# Fitting a minibinder to an alanine-rich face of a DUF1330 protein

The site on this DUF1330 domain-containing protein from Actinomycetes offered few large side chains to grip. Alanine, serine and glycine made up much of a helix and a neighbouring strand, so a binder had to cover a largely nonpolar surface while accommodating its scattered polar groups.

Target sequence: MSKGYVIFTEKISDSDALAAYSAAAVPSVIAAGGTAIIAGPPHLVAEGNWHGDITVVLEFESVATANAWYTGPDYQAVIAQRHEAATSNVVILEGFTPPTLA

Starting minibinder, 94 residues: SLSEEEFRERAEEAIERFREWMREEGVDEDEIEEAVELLRELVENPEKEEEVIRKLAKMAKKNKDFAENFIIFALGVGGPQGAEYLPLFVEYLQ

Here is the predicted structure of the unmutated complex.
Amino acid sequence: MSKGYVIFTEKISDSDALAAYSAAAVPSVIAAGGTAIIAGPPHLVAEGNWHGDITVVLEFESVATANAWYTGPDYQAVIAQRHEAATSNVVILEGFTPPTLA
Amino acid sequence: SLSEEEFRERAEEAIERFREWMREEGVDEDEIEEAVELLRELVENPEKEEEVIRKLAKMAKKNKDFAENFIIFALGVGGPQGAEYLPLFVEYLQ
């Protein structure tokens, strides 16, 4: 089954609020089986413009799980805290099924 | 929950990313090494967790970029251990 991904680009306006949001939100990610596989500033913006100071990529067992987490009551209860801390773009993407390598 | 081996691997990677990012932001190398030593102590000495996070929060009060990078560090560690760091950090940051 293909993994699901939620990608955040965050332009941070309040670092203390970001910490509070993160503390409130992370339990919901763990409960849904999600893992942060990327978090940080871009190493290089090679071309064009990149939105945000940091990019976060969460990986879930499926795109259905990713969508259920994002739209679910636990995450939605804290989403306003993210909006207080940062201006964000958020996208949910489906990965490919990984190839089986010998 | 993360196994001990997985936790240590993720923590070491997160510490190295933290060092790189602080350096990219132009933070003084002595301050970076002080922060890295605290992060290493946090990972290696869970009984000192509260004391160490208090010191990290004190550094973050002086430098907002430090606060952002600590959040990223905790996300990079992941699992219950990473999740536990954030509420304590928020408590002492205020």

All structures and binding outcomes here were computed rather than measured. Initially, binder helices 4 and 5 lay against the target helix around Ala19, while helices 1 and 4 covered target Ala39 to Pro41. Each variant was built on the best design so far, called the template.

## 1. Lys64His

Lys64His greatly weakened predicted affinity and was dropped. Binder Lys64, on helix 4, had only grazed target Ser15, too little contact to explain the loss. With the shorter, mostly neutral histidine, the binder could not be placed reliably.

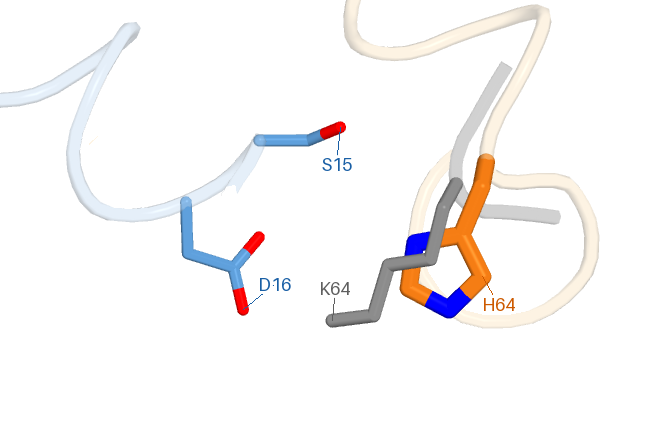
Lys64His near target Ser15 and Asp16, with the old side chain gray, the new one orange and target residues blue. Here and below, any dashes link polar atoms that lie close in one sampled model; only those that persist from model to model count as bonds in the text.

## 2. Glu68Leu

Following Glu68Leu, the target was predicted to be bound worse than by the template. Binder Glu68, on helix 4, had packed against target Ile12 and Ser15 and hydrogen-bonded to the serine. Leucine cannot make that bond, which may explain its uncertain pose. The template stood.

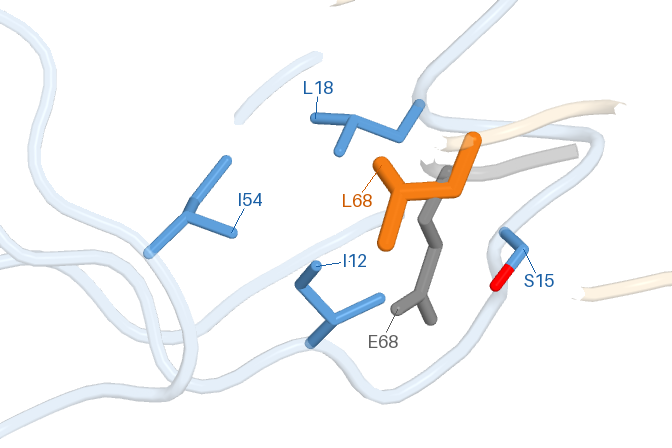
Glu68Leu beside target Ile12, Ser15, Leu18 and Ile54.

## 3. Leu93Arg

The Leu93Arg variant showed reduced binding in the model and was set aside. On binder helix 5, leucine had brushed target Asp16 and Ala19, whereas arginine formed a salt bridge with Asp16. Meanwhile, binder Glu68 lost its hydrogen bond to target Ser15, possibly outweighing the new charge pair.

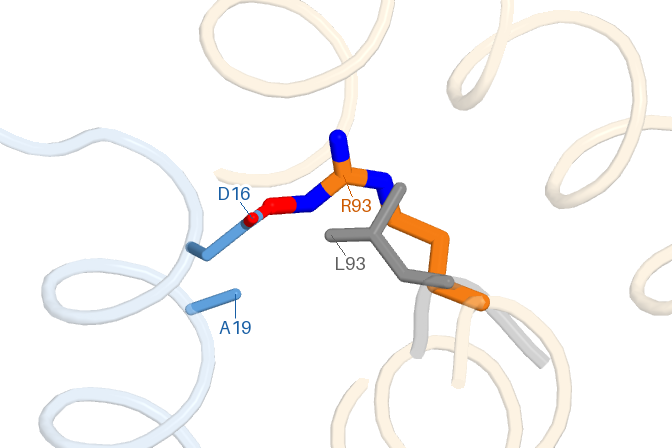
Leu93Arg near target Asp16 and Ala19.

## 4. Ala83Phe

Carrying Ala83Phe, the modelled complex appeared far less stable than the template's. Binder Ala83, on helix 5, had lightly touched target Val26 and Ile30. Phenylalanine gave no dependable pose, perhaps for lack of room for its ring, and alanine stayed.

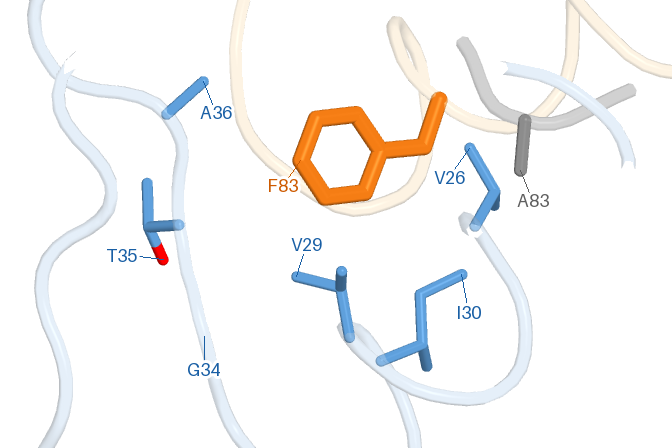
Ala83Phe among target Val26, Val29, Ile30 and Ala36.

## 5. Ile72Leu, Ala83Ser, Leu86Lys, Pro87Asp

Together, Ile72Leu, Ala83Ser, Leu86Lys and Pro87Asp sharply weakened computed affinity and were discarded. Binder Ile72 had covered target Ala39 and Gly40, while Leu86 met target Ser22, Ala23 and Val26, flanked by binder Ala83 and Pro87. No reliable complex emerged. Burying two charges on this uncharged patch was plausibly costly, but no swap was isolated.

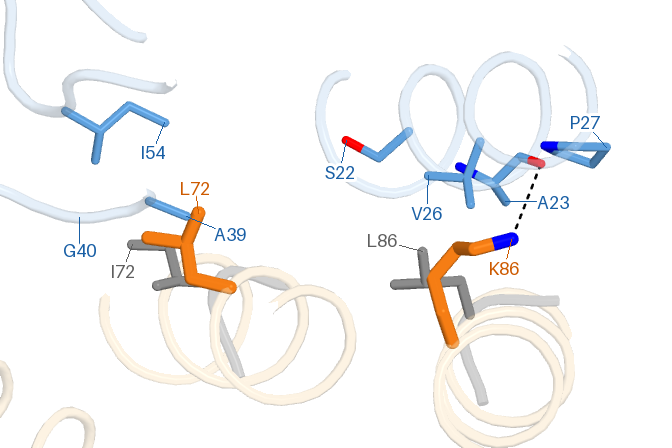
Leu86Lys and Ile72Leu with target Ser22, Ala23, Val26, Ala39 and Gly40.

## 6. Val52Ala

Following Val52Ala, the target was predicted to be bound far better, and this variant became the template. Neither side chain, on binder helix 3, made lasting contact with the target, so direct contacts did not explain the gain. The smaller residue may have let the binder's helices settle differently.

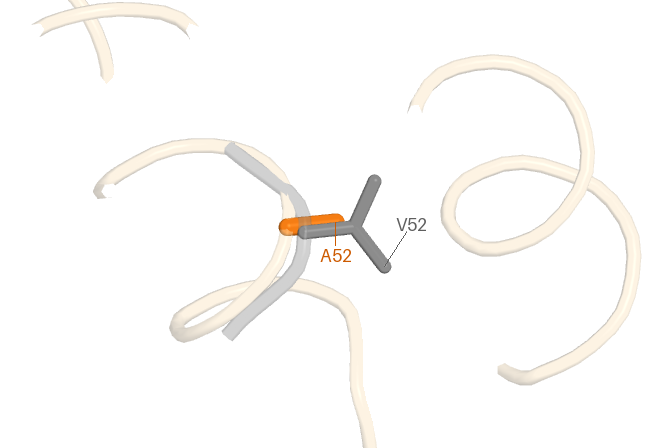
Val52Ala, with no target residue close enough to be drawn.

## 7. Leu93Tyr

The Leu93Tyr variant showed greatly reduced predicted binding and was not kept. In the new template, binder Leu93 rested against target Asp16. With tyrosine the binding mode was unresolved. Arginine had also lost here, suggesting that larger, more polar side chains fitted poorly.

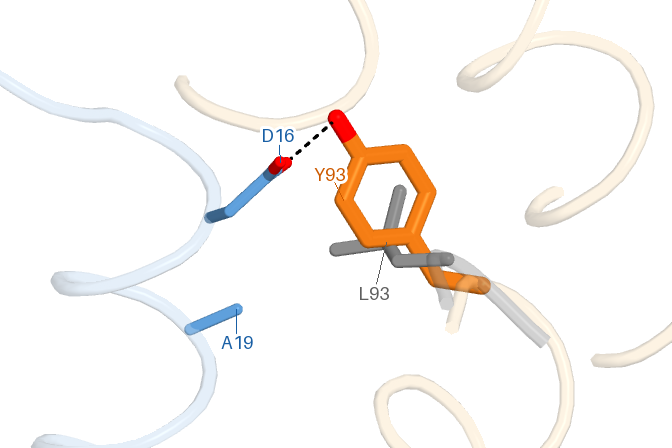
Leu93Tyr near target Asp16 and Ala19.

## 8. Leu86Thr

Carrying Leu86Thr, the computed complex appeared much less stable, so leucine remained. Binder Leu86 had spanned target Ser22, Ala23 and Val26, whereas the variant found no convincing position. Threonine is shorter, more polar and less suited to helices, and probably could not cover that patch.

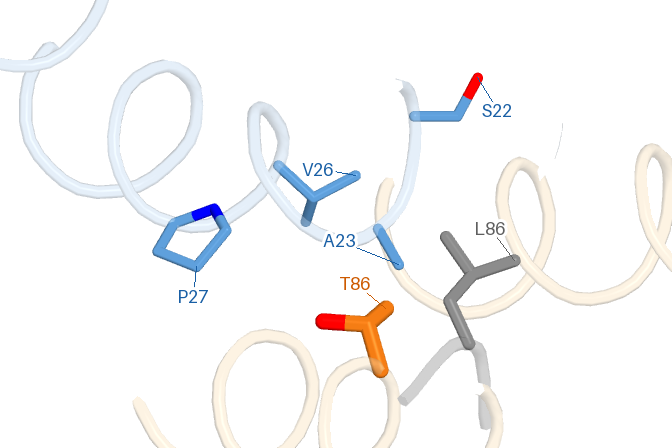
Leu86Thr facing target Ser22, Ala23, Val26 and Pro27.

## 9. Arg10Trp

Arg10Trp strongly weakened predicted affinity and was dropped. Binder Arg10, on helix 1, had originally hydrogen-bonded to the backbone of target Ala36, but in this template only skimmed Thr35 and Ala36. Tryptophan held no steady contact. Binder Ile72 gained target Ile54 while binder Leu93 lost target Asp16, hinting at a shift across the interface.

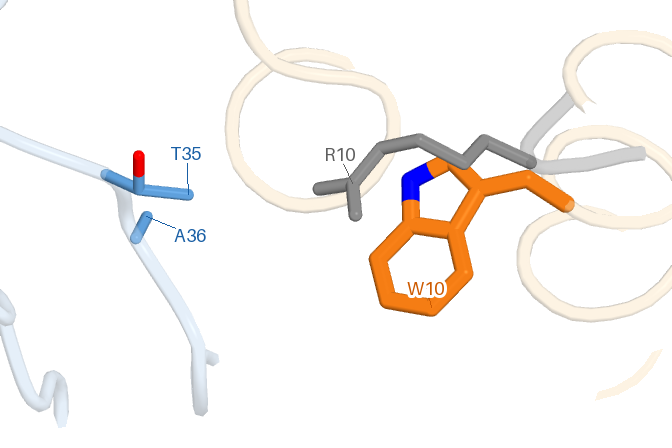
Arg10Trp near target Thr35 and Ala36.

## 10. Arg10Trp, Lys64Tyr, Pro80Gly, Leu86Phe

Following Arg10Trp, Lys64Tyr, Pro80Gly and Leu86Phe, modelled binding was far worse, and the template stood. In that template, binder Lys64 packed against target Ser15 and formed a salt bridge with Asp16, while binder Pro80 grazed target Ile30. The variant had no trustworthy pose. Losing the salt bridge or crowding position 86 could have contributed, although Arg10Trp had already lost heavily alone.

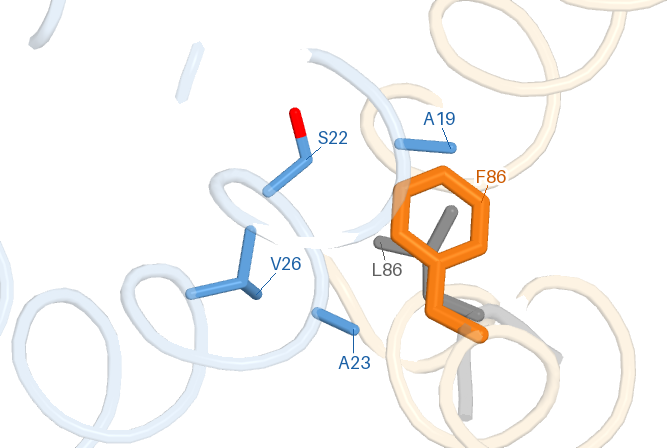
Leu86Phe, laid onto the earlier design's pose, with target Ala19, Ser22, Ala23 and Val26.

## 11. Glu68Leu, Ile72Phe, Leu86Phe, Val90Ile

The variant with Glu68Leu, Ile72Phe, Leu86Phe and Val90Ile showed much reduced computed binding and was discarded. It removed a hydrogen-bonding partner of target Ser15 and enlarged three packing residues, including binder Val90 over target Ala19 and Ala20. Its placement was uncertain, and overpacking was one possible cause.

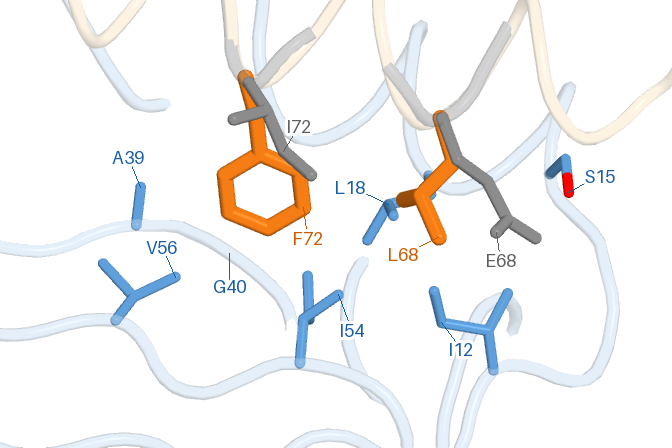
Ile72Phe and Glu68Leu, laid onto the earlier design's pose, with target Ile12, Ser15, Ala39, Gly40 and Ile54.

## 12. Leu75Phe

Carrying Leu75Phe, the predicted complex appeared far less stable, and leucine was retained. Binder Leu75, on helix 4, had sat against target Ala39. Phenylalanine yielded no well-defined complex, suggesting that a rigid ring fitted poorly against that methyl group.

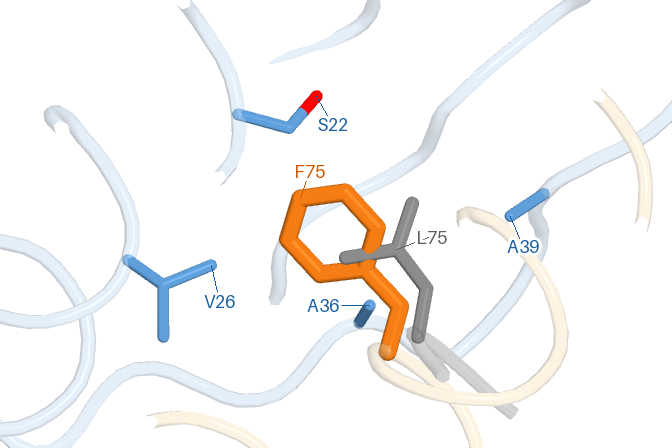
Leu75Phe among target Ser22, Val26, Ala36 and Ala39.

## 13. Trp21Tyr

Trp21Tyr improved predicted affinity and joined Val52Ala in the template. From binder helix 1, both rings packed against target Gly40 and Pro41. Aromatic faces generally pair well with proline and exposed glycine backbone. The smaller ring may have seated more easily, though the unchanged contacts did not show why.

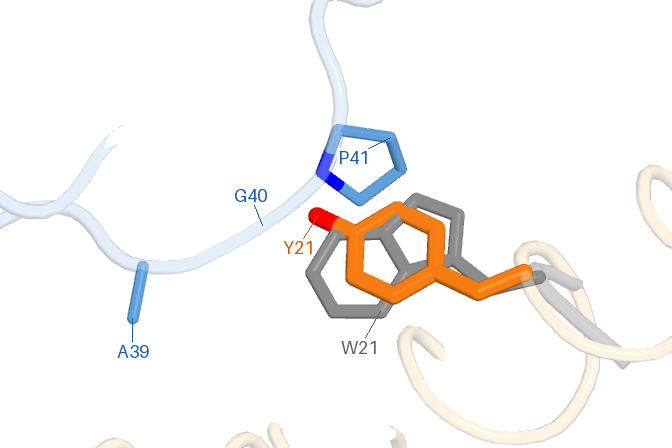
Trp21Tyr beside target Ala39, Gly40 and Pro41.

## 14. Tyr21Phe, Glu68Ile, Leu75Ile, Leu86Ile

Following Tyr21Phe, Glu68Ile, Leu75Ile and Leu86Ile, the target was expected to be bound far worse, and none was kept. The binder lost a hydroxyl near target Pro41 and the carboxylate bonded to target Ser15, and could not be positioned with confidence. Three new beta-branched side chains may also have disturbed helix packing, but the effects were inseparable.

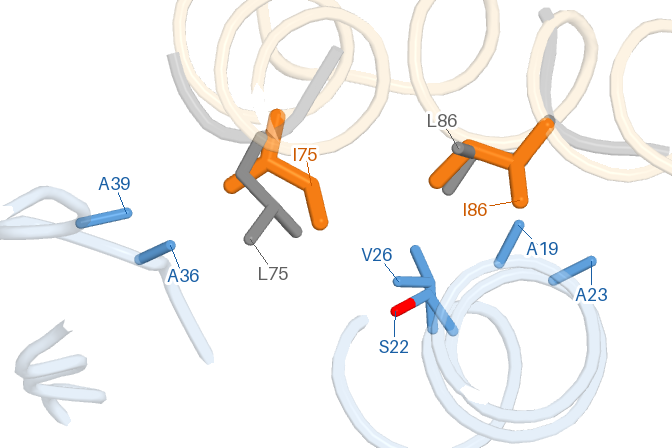
Leu86Ile and Leu75Ile, laid onto the earlier design's pose, with target Ser22, Ala23, Val26 and Ala39.

## 15. Glu16Arg, Phe66Val, Ala67Lys, Glu68Ile

The variant with Glu16Arg, Phe66Val, Ala67Lys and Glu68Ile showed improved predicted binding, and all four swaps entered the template. On binder helix 4, Ala67 had scarcely reached target Ser15. Lys67 packed against target Ser15 and Asp16, hydrogen-bonding to the first and forming a salt bridge with the second. Binder Ile68 kept the packing against target Ile12 and Ser15.

Binder Lys64 gave up its contacts with target Ser15 and Asp16, and binder Pro87 loosened from target Ala23. Binder positions 16 and 66 had no steady target contact before or after. Lys67 may have made a nonpolar residue 68 acceptable by taking over the hydrogen bond, but no swap could be credited alone.

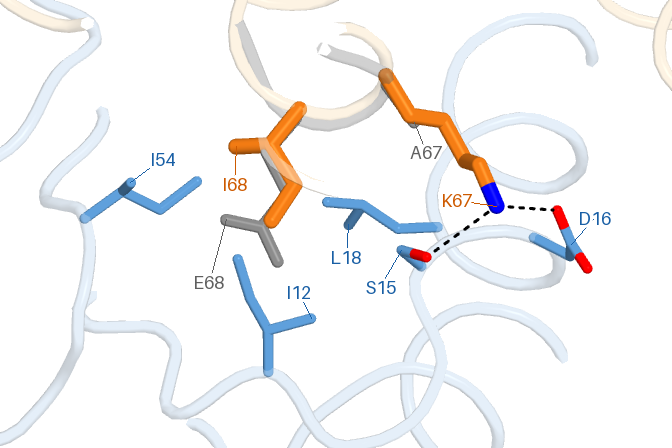
Glu68Ile and Ala67Lys with target Ile12, Ser15, Asp16 and Leu18.

## 16. Tyr21Leu, Ile68Val, Ile72Leu, Pro87Trp

Carrying Tyr21Leu, Ile68Val, Ile72Leu and Pro87Trp, the modelled complex appeared far less stable, and the template stayed. Binder Leu21 kept target Pro41 but lost Gly40, and binder Val68 kept target Ile12 but lost Ser15. Binder Leu72 added target Gly40 and Ile54 to Ala39, while binder Trp87 packed against target Ala23 and hydrogen-bonded to its backbone. The new contacts apparently could not offset thinner packing elsewhere, or brought strain of their own.

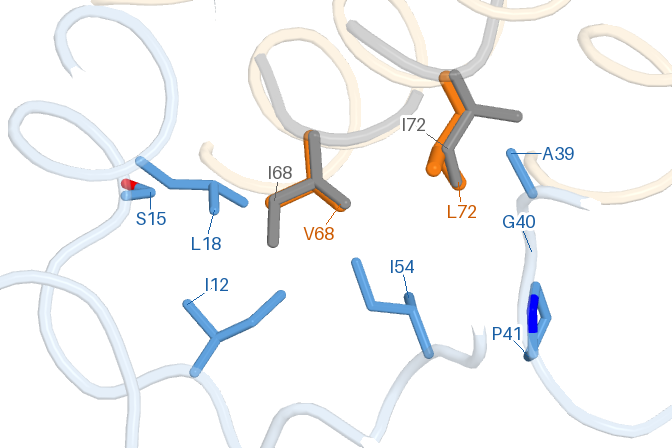
Ile72Leu and Ile68Val with target Ile12, Ser15, Ala39, Gly40 and Ile54.

## 17. Ile71Val

Ile71Val greatly weakened predicted affinity and was dropped. Binder Ile71, on helix 4, had lain against target Leu18 and Ala19. Valine, only one carbon smaller, left the pose in doubt, suggesting that this contact needed isoleucine's full reach.

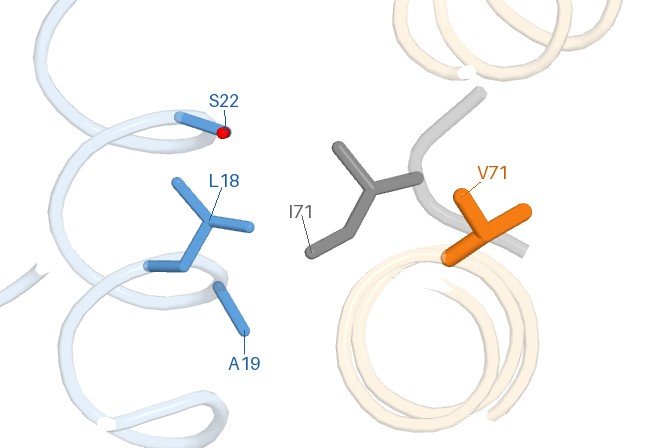
Ile71Val, laid onto the earlier design's pose, with target Leu18, Ala19 and Ser22.

## What the predictions favored

The best design was variant 15, carrying Glu16Arg, Trp21Tyr, Val52Ala, Phe66Val, Ala67Lys and Glu68Ile. It was predicted to bind far better than the start, with a confidently modelled interface.

Final sequence: SLSEEEFRERAEEAIRRFREYMREEGVDEDEIEEAVELLRELVENPEKEEEAIRKLAKMAKKNKDVKINFIIFALGVGGPQGAEYLPLFVEYLQ

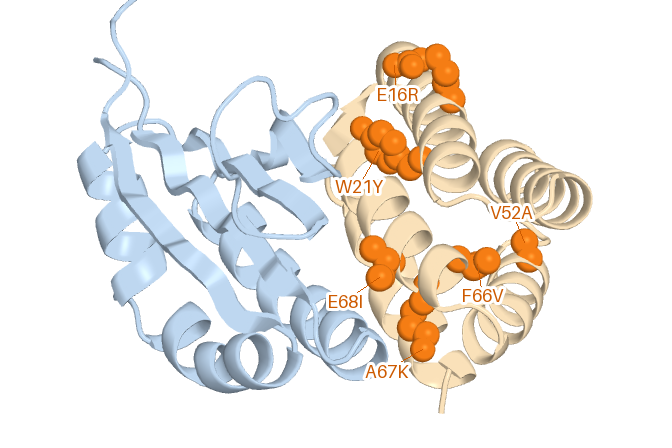
The final complex, with the target pale blue, the binder pale orange and side chains that differ from the start as orange spheres.

The predictions favored medium-sized aliphatic side chains at the centre. Binder Ile71, Leu86 and Val90 covered the target helix from Leu18 to Val26, while binder Ile72 and Leu75 met target Ala39. At one edge, they favored an aromatic ring, binder Tyr21, over target Gly40 and Pro41. At the other, they favored a polar partner for target Ser15 and Asp16, supplied by binder Lys67, with Ile68 alongside against target Ile12. Away from the interface, alanine was strongly preferred to valine at binder position 52.

The predictions disfavored aromatic swaps at binder positions 10, 75, 83 and 93, shorter side chains at 71 and 86, histidine at 64, and leaving target Ser15 without a hydrogen bond. Charges facing target Ala23 and Val26 were also suspect, though tested only in combination. Added contacts did not by themselves improve predicted binding, and every gain preserved the central aliphatic residues.